# Replacements in a minibinder against a RelE/ParE family toxin

The target is a type II toxin-antitoxin system RelE/ParE family toxin from Actinomycetota.

Target sequence: MGRGRGRIAQPLSVTRRVIIRPAAEQDITDAVDWYAGRAPEQIGRFLDELAAAVTRSAESPRLFRTVHREVRRAALRVFPYFVWFVLDDDADLVRVIAVTHYRRDPAVVRSRLEG

Starting binder sequence: MRPRSYVLFALNTIVLKRFLERGMSREDAREWMESAMEDIERKDGADPEERAEFERRFREILA

Backbone model:
């Protein structure tokens, strides 16, 4: 009965699965298109920082406080973008629902929850 | 497999598919994805099984 519980402290696969929702995929390609037209040398660094933010969200989602209901937000370090995500504990899953510039009205993110 | 490597590859795949839809050449797509895989290896170290899986998925995208 108790043998499995002693192993909770050392999971081999600590990162939750990540699903990037189609609307967030579009957000990402829109951002990359913007950089491709203005500063293409920044695309690689943008994607690297985005990947780091998504990875941290999947590894330690509860370090990011919820900002509206169950939605959490992780900032990129250099680029002025947020990754918006929802933690689904039942499925051990993080869903990325939006990737938005700091100046974007967060109402767009809330509208994606109400589908 | 490293979670960061997987996420970074997935992000590059999302972007690549969009560029292919918009007319990116197969040679440019190959160069872009080879650069992405090299960047992953530079940051997280080489992993032959991971590299083979990424190459297989890339080949499927170009098919």
């Amino acid at each position: 009965m108790g043998r499995g519980r002693g192993r909770i402290a050392q999971p081999l696969s600590v990162t939750r699965r990540v699903i990037i929702r189609p609307a967030a995929e579009q957000d990402i390609t829109d951002a990359v298109d913007w950089y491709a037209g203005r500063a293409p040398e920044q695309i690689g660094r943008f994607l690297d920082e985005l990947a780091a933010a998504v990875t941290r969200s999947a590894e330690s989602p509860r370090l990011f406080r919820t900002v509206h209901r169950e939605v959490r937000r992780a900032a990129l370090r250099v680029f002025p973008y947020f990754v918006w995500f929802v933690l689904d504990d039942d499925a051990d899953l993080v869903r990325v629902i939006a990737v938005t510039h700091y100046r974007r009205d967060p109402a767009v993110v809330r509208s994606r929850l109400e589908g | 497999m490293r979670p960061r490597s997987y996420v970074l590859f997935a992000l590059n795949t999302i972007v690549l598919k969009r560029f292919l839809e918009r007319g990116m050449s197969r040679e440019d797509a190959r160069e872009w994805m080879e650069s992405a895989m090299e960047d992953i290896e530079r940051k997280d170290g080489a992993d032959p099984e991971e590299r083979a899986e990424f190459e297989r998925r890339f080949r499927e995208i170009l098919a």

None of these binders was made or assayed, so every structure and outcome is a prediction.

## I14Y+R18T

The mutant I14Y+R18T ranks far worse than the starting design, which is the initial baseline. In the binder's first helix, Ile14 rests against target Glu25 and Arg18 against target Thr29. The mutant cannot be placed reliably on the target, so its contacts are unknown. A tyrosine ring may be too bulky, or threonine too short, but the pair does not separate these possibilities.

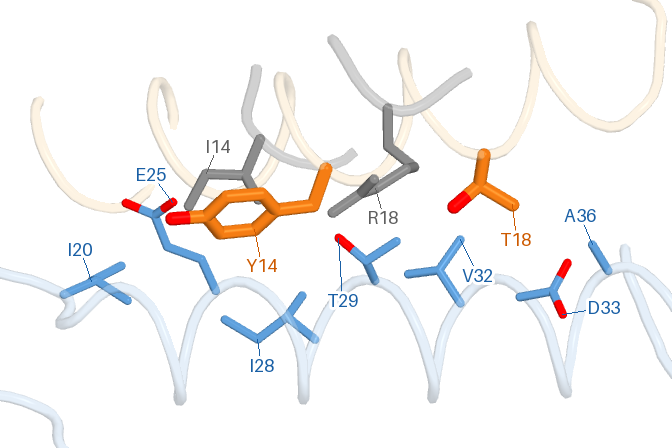
I14Y+R18T near target Ile20, Glu25 and Thr29, with old side chains in gray, new ones in orange and target residues in blue. In every panel, a dashed line is a polar contact in that particular model; the discussion ignores those that don't recur across predictions.

## L8W+L11W

Predicted binding is greatly reduced by L8W+L11W. Both leucines belong to the binder's first helix, where Leu8 touches target Leu47 and Ala51, and Leu11 touches target Leu50 and Ala51. With the tryptophans, no dependable complex emerges. A small alanine lets a neighboring helix approach closely, perhaps leaving too little room for two large indole rings.

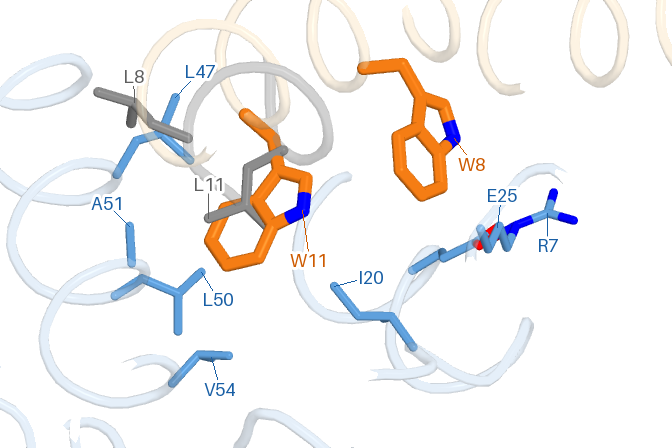
L8W+L11W beside target Leu47, Leu50, Ala51 and Val54.

## R2T+K43T

R2T+K43T is computed to be highly favorable and becomes the baseline. Binder position 2 lies in a loop and makes no lasting target contact with either side chain. In the second helix, binder Lys43 forms a salt bridge with target Asp48, which Thr43 only grazes. Elsewhere, binder Arg4 gains contact with target Thr55.

The contacts do not readily explain so large a gain, and neither replacement can be credited alone. Notice, though, that a design can lose a salt bridge and still rank better.

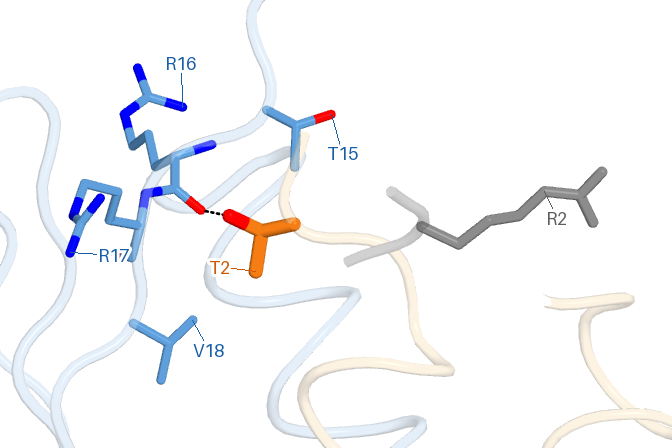
R2T near target Thr15, Arg16 and Arg17, with the old binder overlaid on the new pose.

## L8F+R22N

L8F+R22N ranks far worse than the baseline. Binder Phe8 keeps the leucine's contacts with target Leu47 and Ala51 and also reaches Asp48. Further along the first helix, binder Arg22 has a salt bridge to target Asp33, whereas the shorter, neutral Asn22 finds no regular partner. That loss is a plausible cause, although the ring at position 8 may contribute.

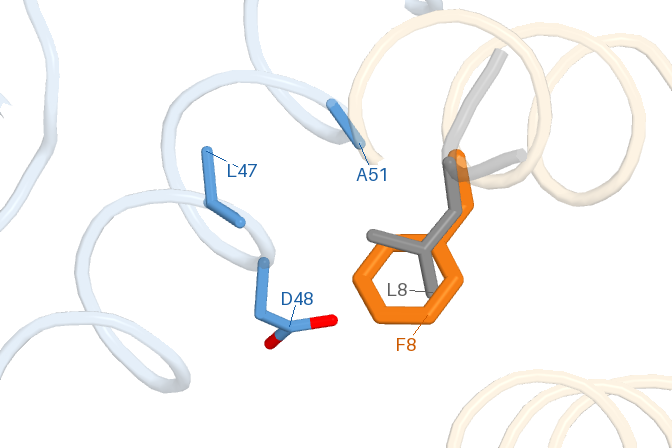
L8F beside target Leu47, Asp48 and Ala51.

## R4Y+R18S

With R4Y+R18S, predicted binding is essentially unchanged, and the baseline stays. Binder Arg4, early in the first helix, pairs with the charge of target Asp48 and touches Thr55. Tyr4 instead hydrogen-bonds to the backbone of target Asp48 and lies against Ala51 and Ala52. Binder Ser18 retains the contact with target Thr29, while binder Asp39 comes close to the similarly charged target Asp48. Gains and losses may cancel, and neither arginine appears indispensable here.

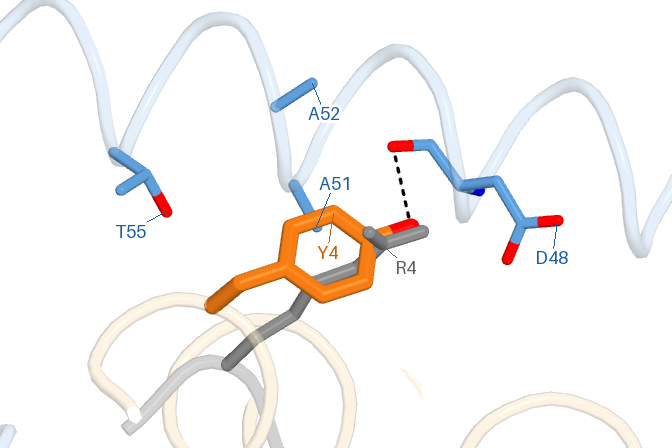
R4Y with target Asp48, Ala51, Ala52 and Thr55.

## T2N+I14S

T2N+I14S is computed to be strongly unfavorable. In the baseline, binder Thr2 has no stable target contact, while Ile14 sits against target Ile20 and Glu25. The mutant's placement is too uncertain to interpret. Suspicion falls on I14S, because a small polar serine removes much of the nonpolar surface that isoleucine offers, but that replacement is not isolated.

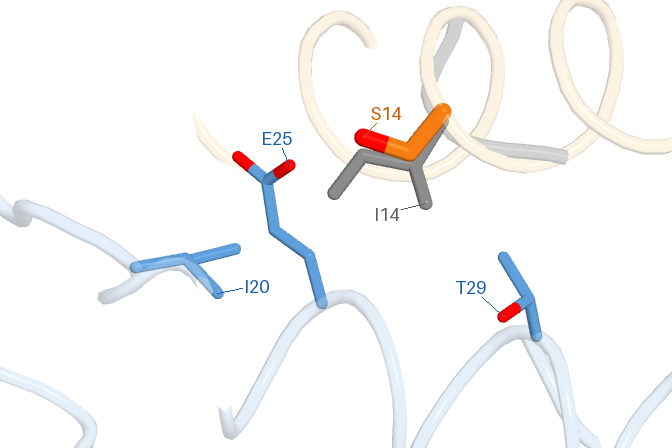
I14S near target Ile20, Glu25 and Thr29, with the mutant overlaid on the earlier design's pose.

## V7S+L8W

Combining the replacements V7S+L8W sharply reduces predicted binding. Binder Val7 normally meets target Ala51 and Val54, and its neighbor Leu8 meets target Leu47 and Ala51. No trustworthy arrangement is found for the mutant. One side chain on this hydrophobic patch becomes small and polar while the next grows much larger, and either change could spoil the fit.

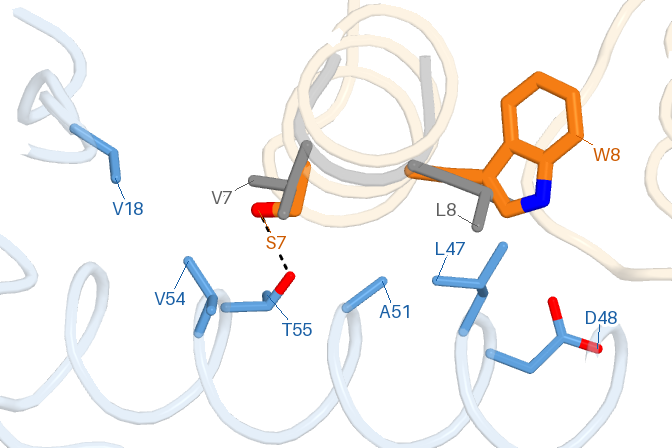
V7S+L8W beside target Leu47, Ala51 and Val54.

## L8Y+R18P

L8Y+R18P ranks about level with the baseline and is not carried forward. Binder Tyr8 still touches target Leu47 but exchanges Ala51 for Asp48, and binder Pro18 keeps the contact with target Thr29. Binder Arg4 trades target Thr55 for Ala51, Phe19 gains target Asp33, and Val15 loses target Leu47.

Proline usually strains a helix, and the contacts do not explain its tolerance here. The result does show that position 8 can accommodate a ring, which makes R22N the likelier culprit in L8F+R22N.

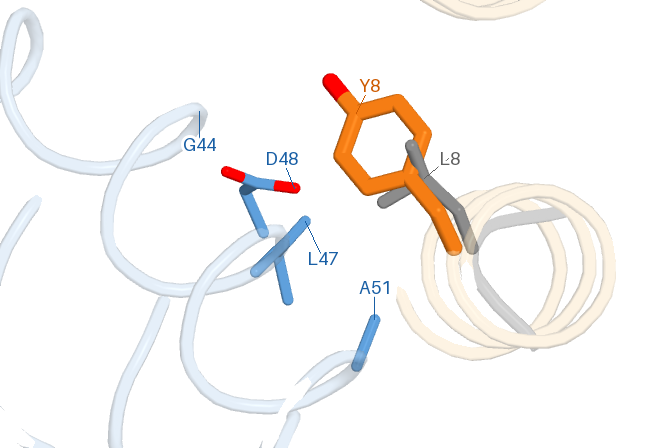
L8Y with target Gly44, Leu47, Asp48 and Ala51.

## N12Y+R57E

Predicted binding is improved by N12Y+R57E, and both replacements enter the baseline. Binder Asn12, in the first helix, only brushes target Leu47, whereas Tyr12 settles against it. Position 57, in the binder's third helix, has no persistent target contact before or after. Binder Arg18 gains a salt bridge to target Glu25 and Phe19 reaches target Thr29 and Asp33, although Arg4 loses target Thr55 and Val15 loses target Leu47.

An aromatic ring covering a leucine is the natural explanation, but an indirect effect of the charge reversal at position 57 remains possible.

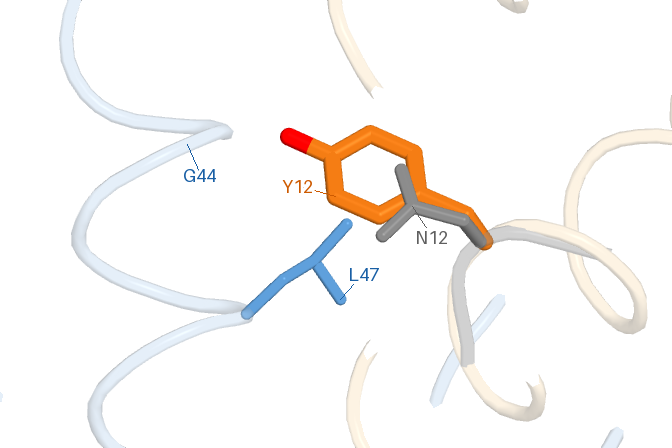
N12Y beside target Gly44 and Leu47.

## L11Q

On its own, L11Q ranks worse. Binder Leu11 nestles among target Leu47, Leu50 and Ala51. Gln11 still touches the latter two and hydrogen-bonds to the backbone of target Leu47 and Ala51. However, the binder shifts, separating its Arg18 from target Glu25 and its Phe19 from target Thr29 and Asp33. The new hydrogen bonds apparently do not repay the cost of putting a polar amide in a hydrophobic site.

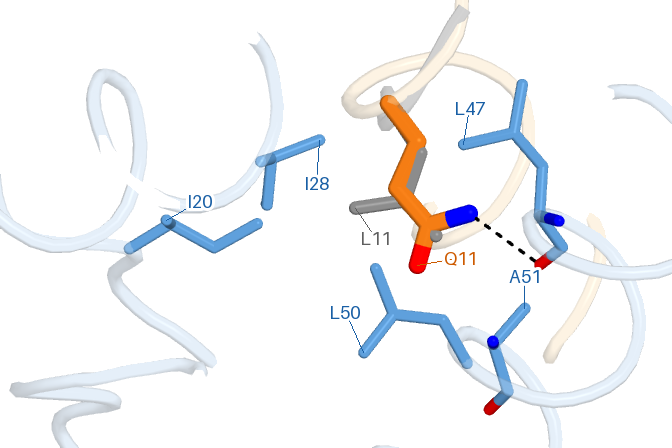
L11Q among target Ile20, Ile28, Leu47, Leu50 and Ala51.

## Y12M+R22L

Y12M+R22L brings a large reduction in predicted binding. Binder Met12 fails to keep the tyrosine's contact with target Leu47. Binder Leu22 merely skims target Asp33, where arginine forms salt bridges to both Asp30 and Asp33. As the binder shifts, its Arg18 switches from target Glu25 to Asp33, Val15 replaces Leu8 against target Leu47, and Arg4 leaves target Ala52. Both replacements remove interactions, so both may be responsible.

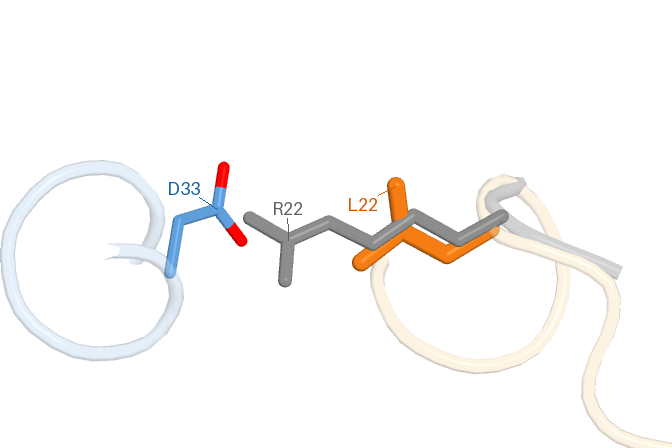
R22L near target Asp33, with the old binder overlaid on the new pose.

## R4D+L11N

The pair R4D+L11N is computed to be very unfavorable. Baseline Arg4 forms a salt bridge with target Asp48 and touches Ala52, while binder Leu11 lies against target Leu47, Leu50 and Ala51. The mutant yields no credible bound structure. Binder Asp4 could repel target Asp48, and Asn11 probably repeats the polarity problem of L11Q.

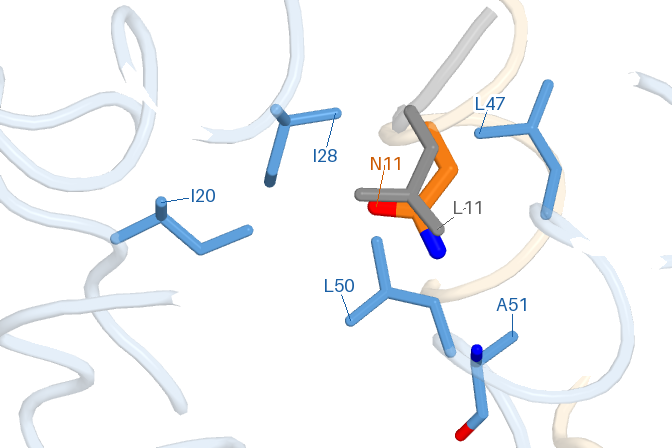
L11N with target Leu47, Leu50 and Ala51.

## R4K+R22Q

R4K+R22Q leaves predicted binding about the same, so the baseline is kept. Binder Lys4 preserves the salt bridge to target Asp48 and the contact with Ala52, adding Ala51 and Thr55. Binder Gln22 replaces the arginine's salt bridges with a hydrogen bond to target Asp33. The binder shifts, and its Val15 gains target Leu47, while its Ile14, Arg18 and Phe19 lose target Ile20, Glu25 and Thr29, respectively.

Glutamine may be long and polar enough to engage the acidic patch where asparagine and leucine are not, though Lys4 could be masking a cost.

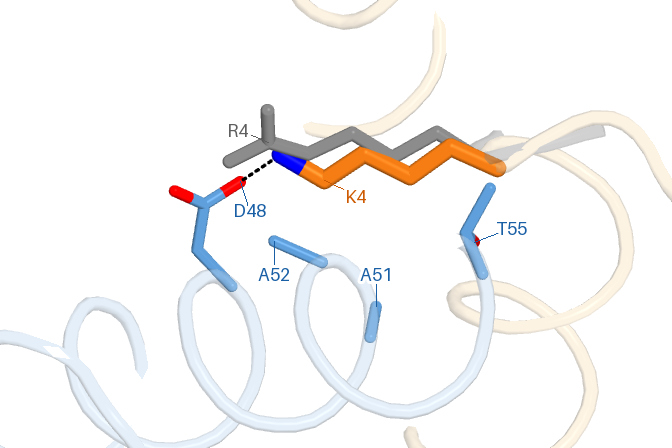
R4K beside target Asp48, Ala51, Ala52 and Thr55.

## L8M

The single replacement L8M reduces predicted binding. Binder Leu8 spans target Leu47 and Ala51, but Met8 retains only Ala51. The binder also moves, losing the contacts of its Arg18 with target Glu25 and its Phe19 with target Thr29 and Asp33. Both side chains are hydrophobic, so shape seems to matter: leucine and the tolerated tyrosine both touch target Leu47, and flexible methionine does not.

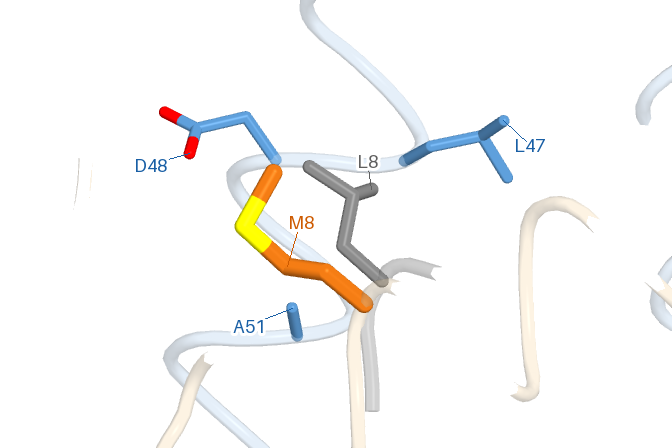
L8M near target Leu47, Asp48 and Ala51.

## I14R

I14R ranks worse than the baseline. Binder Ile14 contacts target Ile20 and Glu25, so an arginine might be expected to pair with that glutamate. Instead the binder docks differently, with Arg14 against target Leu47 and Ala51 and salt-bridged to Asp48. The original orientation probably depends on a compact nonpolar side chain here.

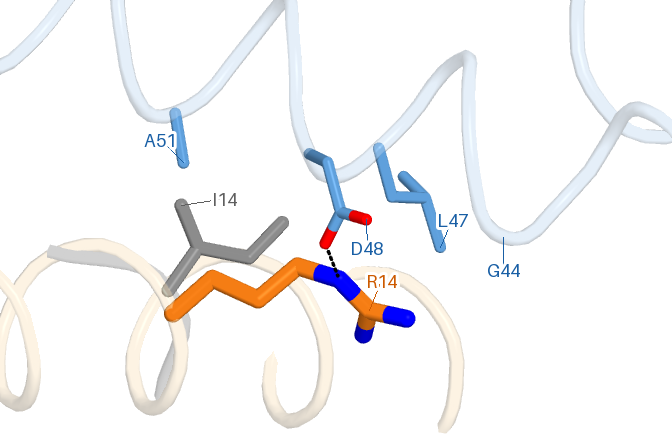
I14R near target Leu47, Asp48 and Ala51, with the old binder overlaid on the new pose.

## Y12W

Y12W is computed to be favorable and is carried forward. Where binder Tyr12 touches target Leu47, Trp12 extends across Ile43 and Gly44 as well. Glycine has no side chain, which plausibly leaves room for the broad indole ring. Binder Asp39 also gains contact with target Gly44. The added coverage seems to outweigh the costs: Asp39 nears the negative target Asp48, binder Arg4 loses its salt bridge to that residue, and binder Trp32 leaves target Leu47.

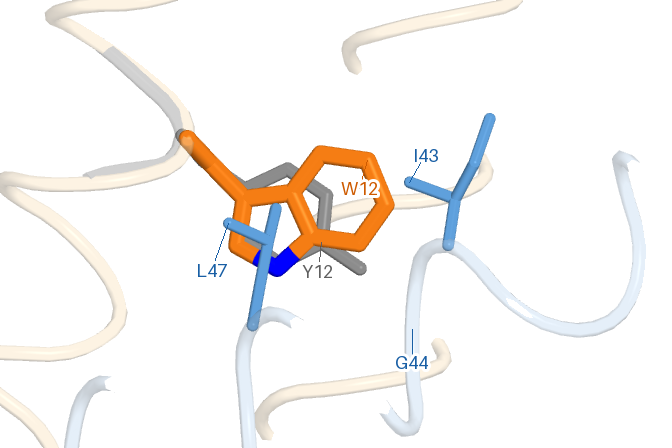
Y12W beside target Ile43, Gly44 and Leu47.

## Y6E+R22K

Predicted binding is much reduced with Y6E+R22K. Binder Tyr6, in the first helix, leans on target Pro11, a contact that Glu6 does not maintain. Binder Arg22 touches target Thr29 and forms a salt bridge with Asp30, whereas Lys22 makes only glancing contact with target Asp33. Binder Asp39 also loses target Gly44. Aromatic rings suit proline, and lysine lacks arginine's broad hydrogen-bonding tip, so either replacement could be costly.

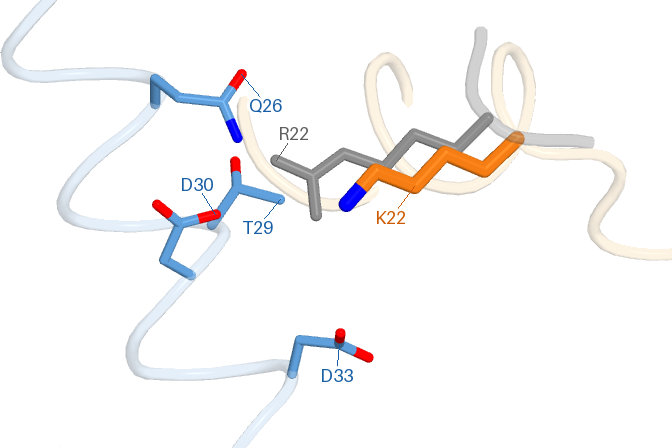
R22K with target Gln26, Thr29, Asp30 and Asp33.

## P3T+R22K

P3T+R22K ranks far worse. Binder Pro3, at the start of the first helix, touches target Ser13, while Thr3 hydrogen-bonds to target Thr15 and meets Thr55. Binder Lys22 now forms a salt bridge with target Asp33 in place of arginine's contacts with Thr29 and Asp30. Meanwhile binder Trp12 loses target Ile43, Phe19 loses target Thr29, and Arg18 loses a hydrogen bond to the backbone of target Pro22. The new polar contacts seem not to offset these losses along the helix.

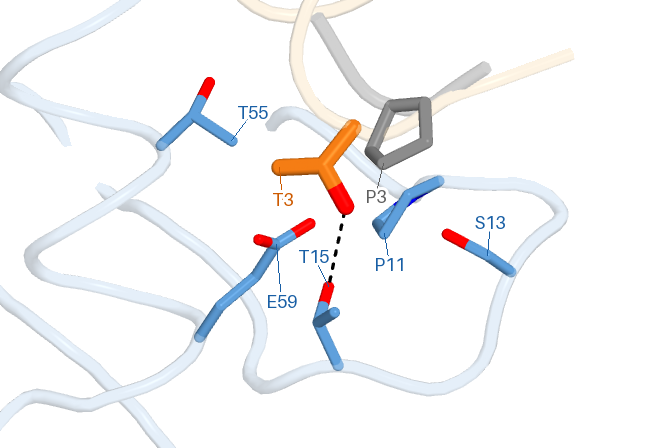
P3T near target Ser13, Thr15 and Thr55.

## P3T+I14L

P3T+I14L is computed to be strongly unfavorable. Binder Thr3 again exchanges target Ser13 for Thr15 and Thr55. Binder Leu14 keeps target Glu25 but trades Ile20 for Ile28 and Thr29. Binder Trp12 loses target Ile43, and Arg18 loses its links to target Pro22 and Glu25. Similar losses in both P3T mutants suggest that proline helps seat the helix, although it is never replaced alone.

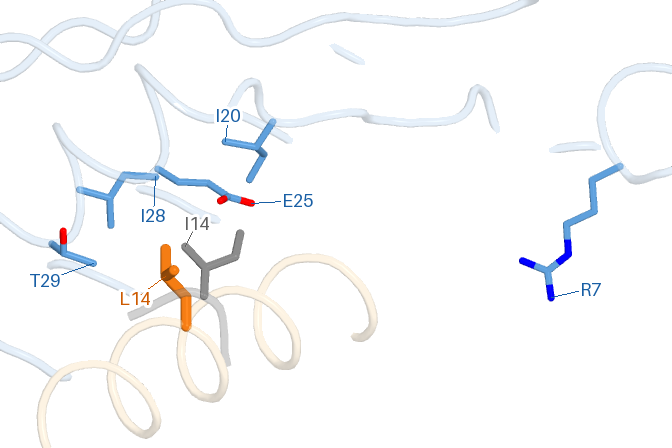
I14L among target Ile20, Glu25, Ile28 and Thr29.

## The final design and what the target favors

The best design is the Y12W mutant, which carries R2T+N12W+K43T+R57E relative to the start. It ranks far better than the starting binder, and its interface is predicted with confidence.

Final sequence: MTPRSYVLFALWTIVLKRFLERGMSREDAREWMESAMEDIERTDGADPEERAEFEREFREILA

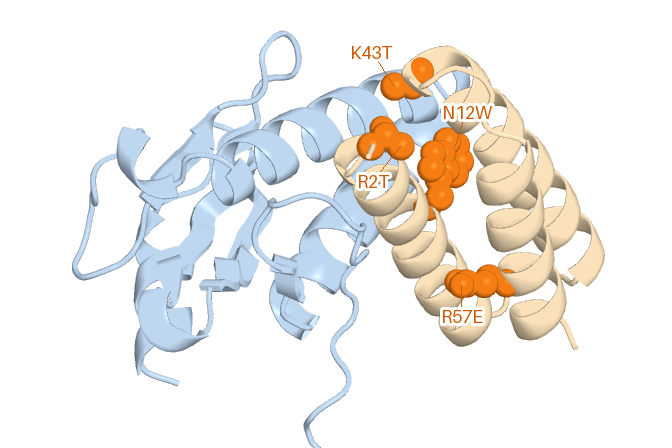
The final complex, with the target in pale blue, the binder in pale orange and side chains that differ from the start as orange spheres.

The predictions favor a first helix with a closely fitted hydrophobic face. Binder Val7, Leu8 and Leu11 cover the patch formed by target Leu47, Leu50, Ala51 and Val54. Binder Ile14 meets target Ile20 and Glu25, while Val15 and Phe19, neither of them varied, meet target Val32. Binder position 12 favors a large aromatic side chain, with tryptophan over target Ile43, Gly44 and Leu47 the best of those tried.

At the target's acidic Asp30 and Asp33, the predictions favor a long polar side chain at binder position 22: arginine, or glutamine when accompanied by R4K. Binder positions 4 and 18 are more permissive. Binder Thr43, which hydrogen-bonds to target Asp48 in the final model, is worth keeping together with Thr2. On evidence from paired replacements only, so are binder Pro3 and Tyr6.

The predictions argue against polar side chains at binder positions 11 and 14 and against methionine at position 8. Less certainly, they disfavor tryptophan at 8, aspartate at 4, and asparagine, leucine or lysine at 22. Avoid gaining a hydrogen bond or salt bridge at the expense of the helix's hydrophobic fit.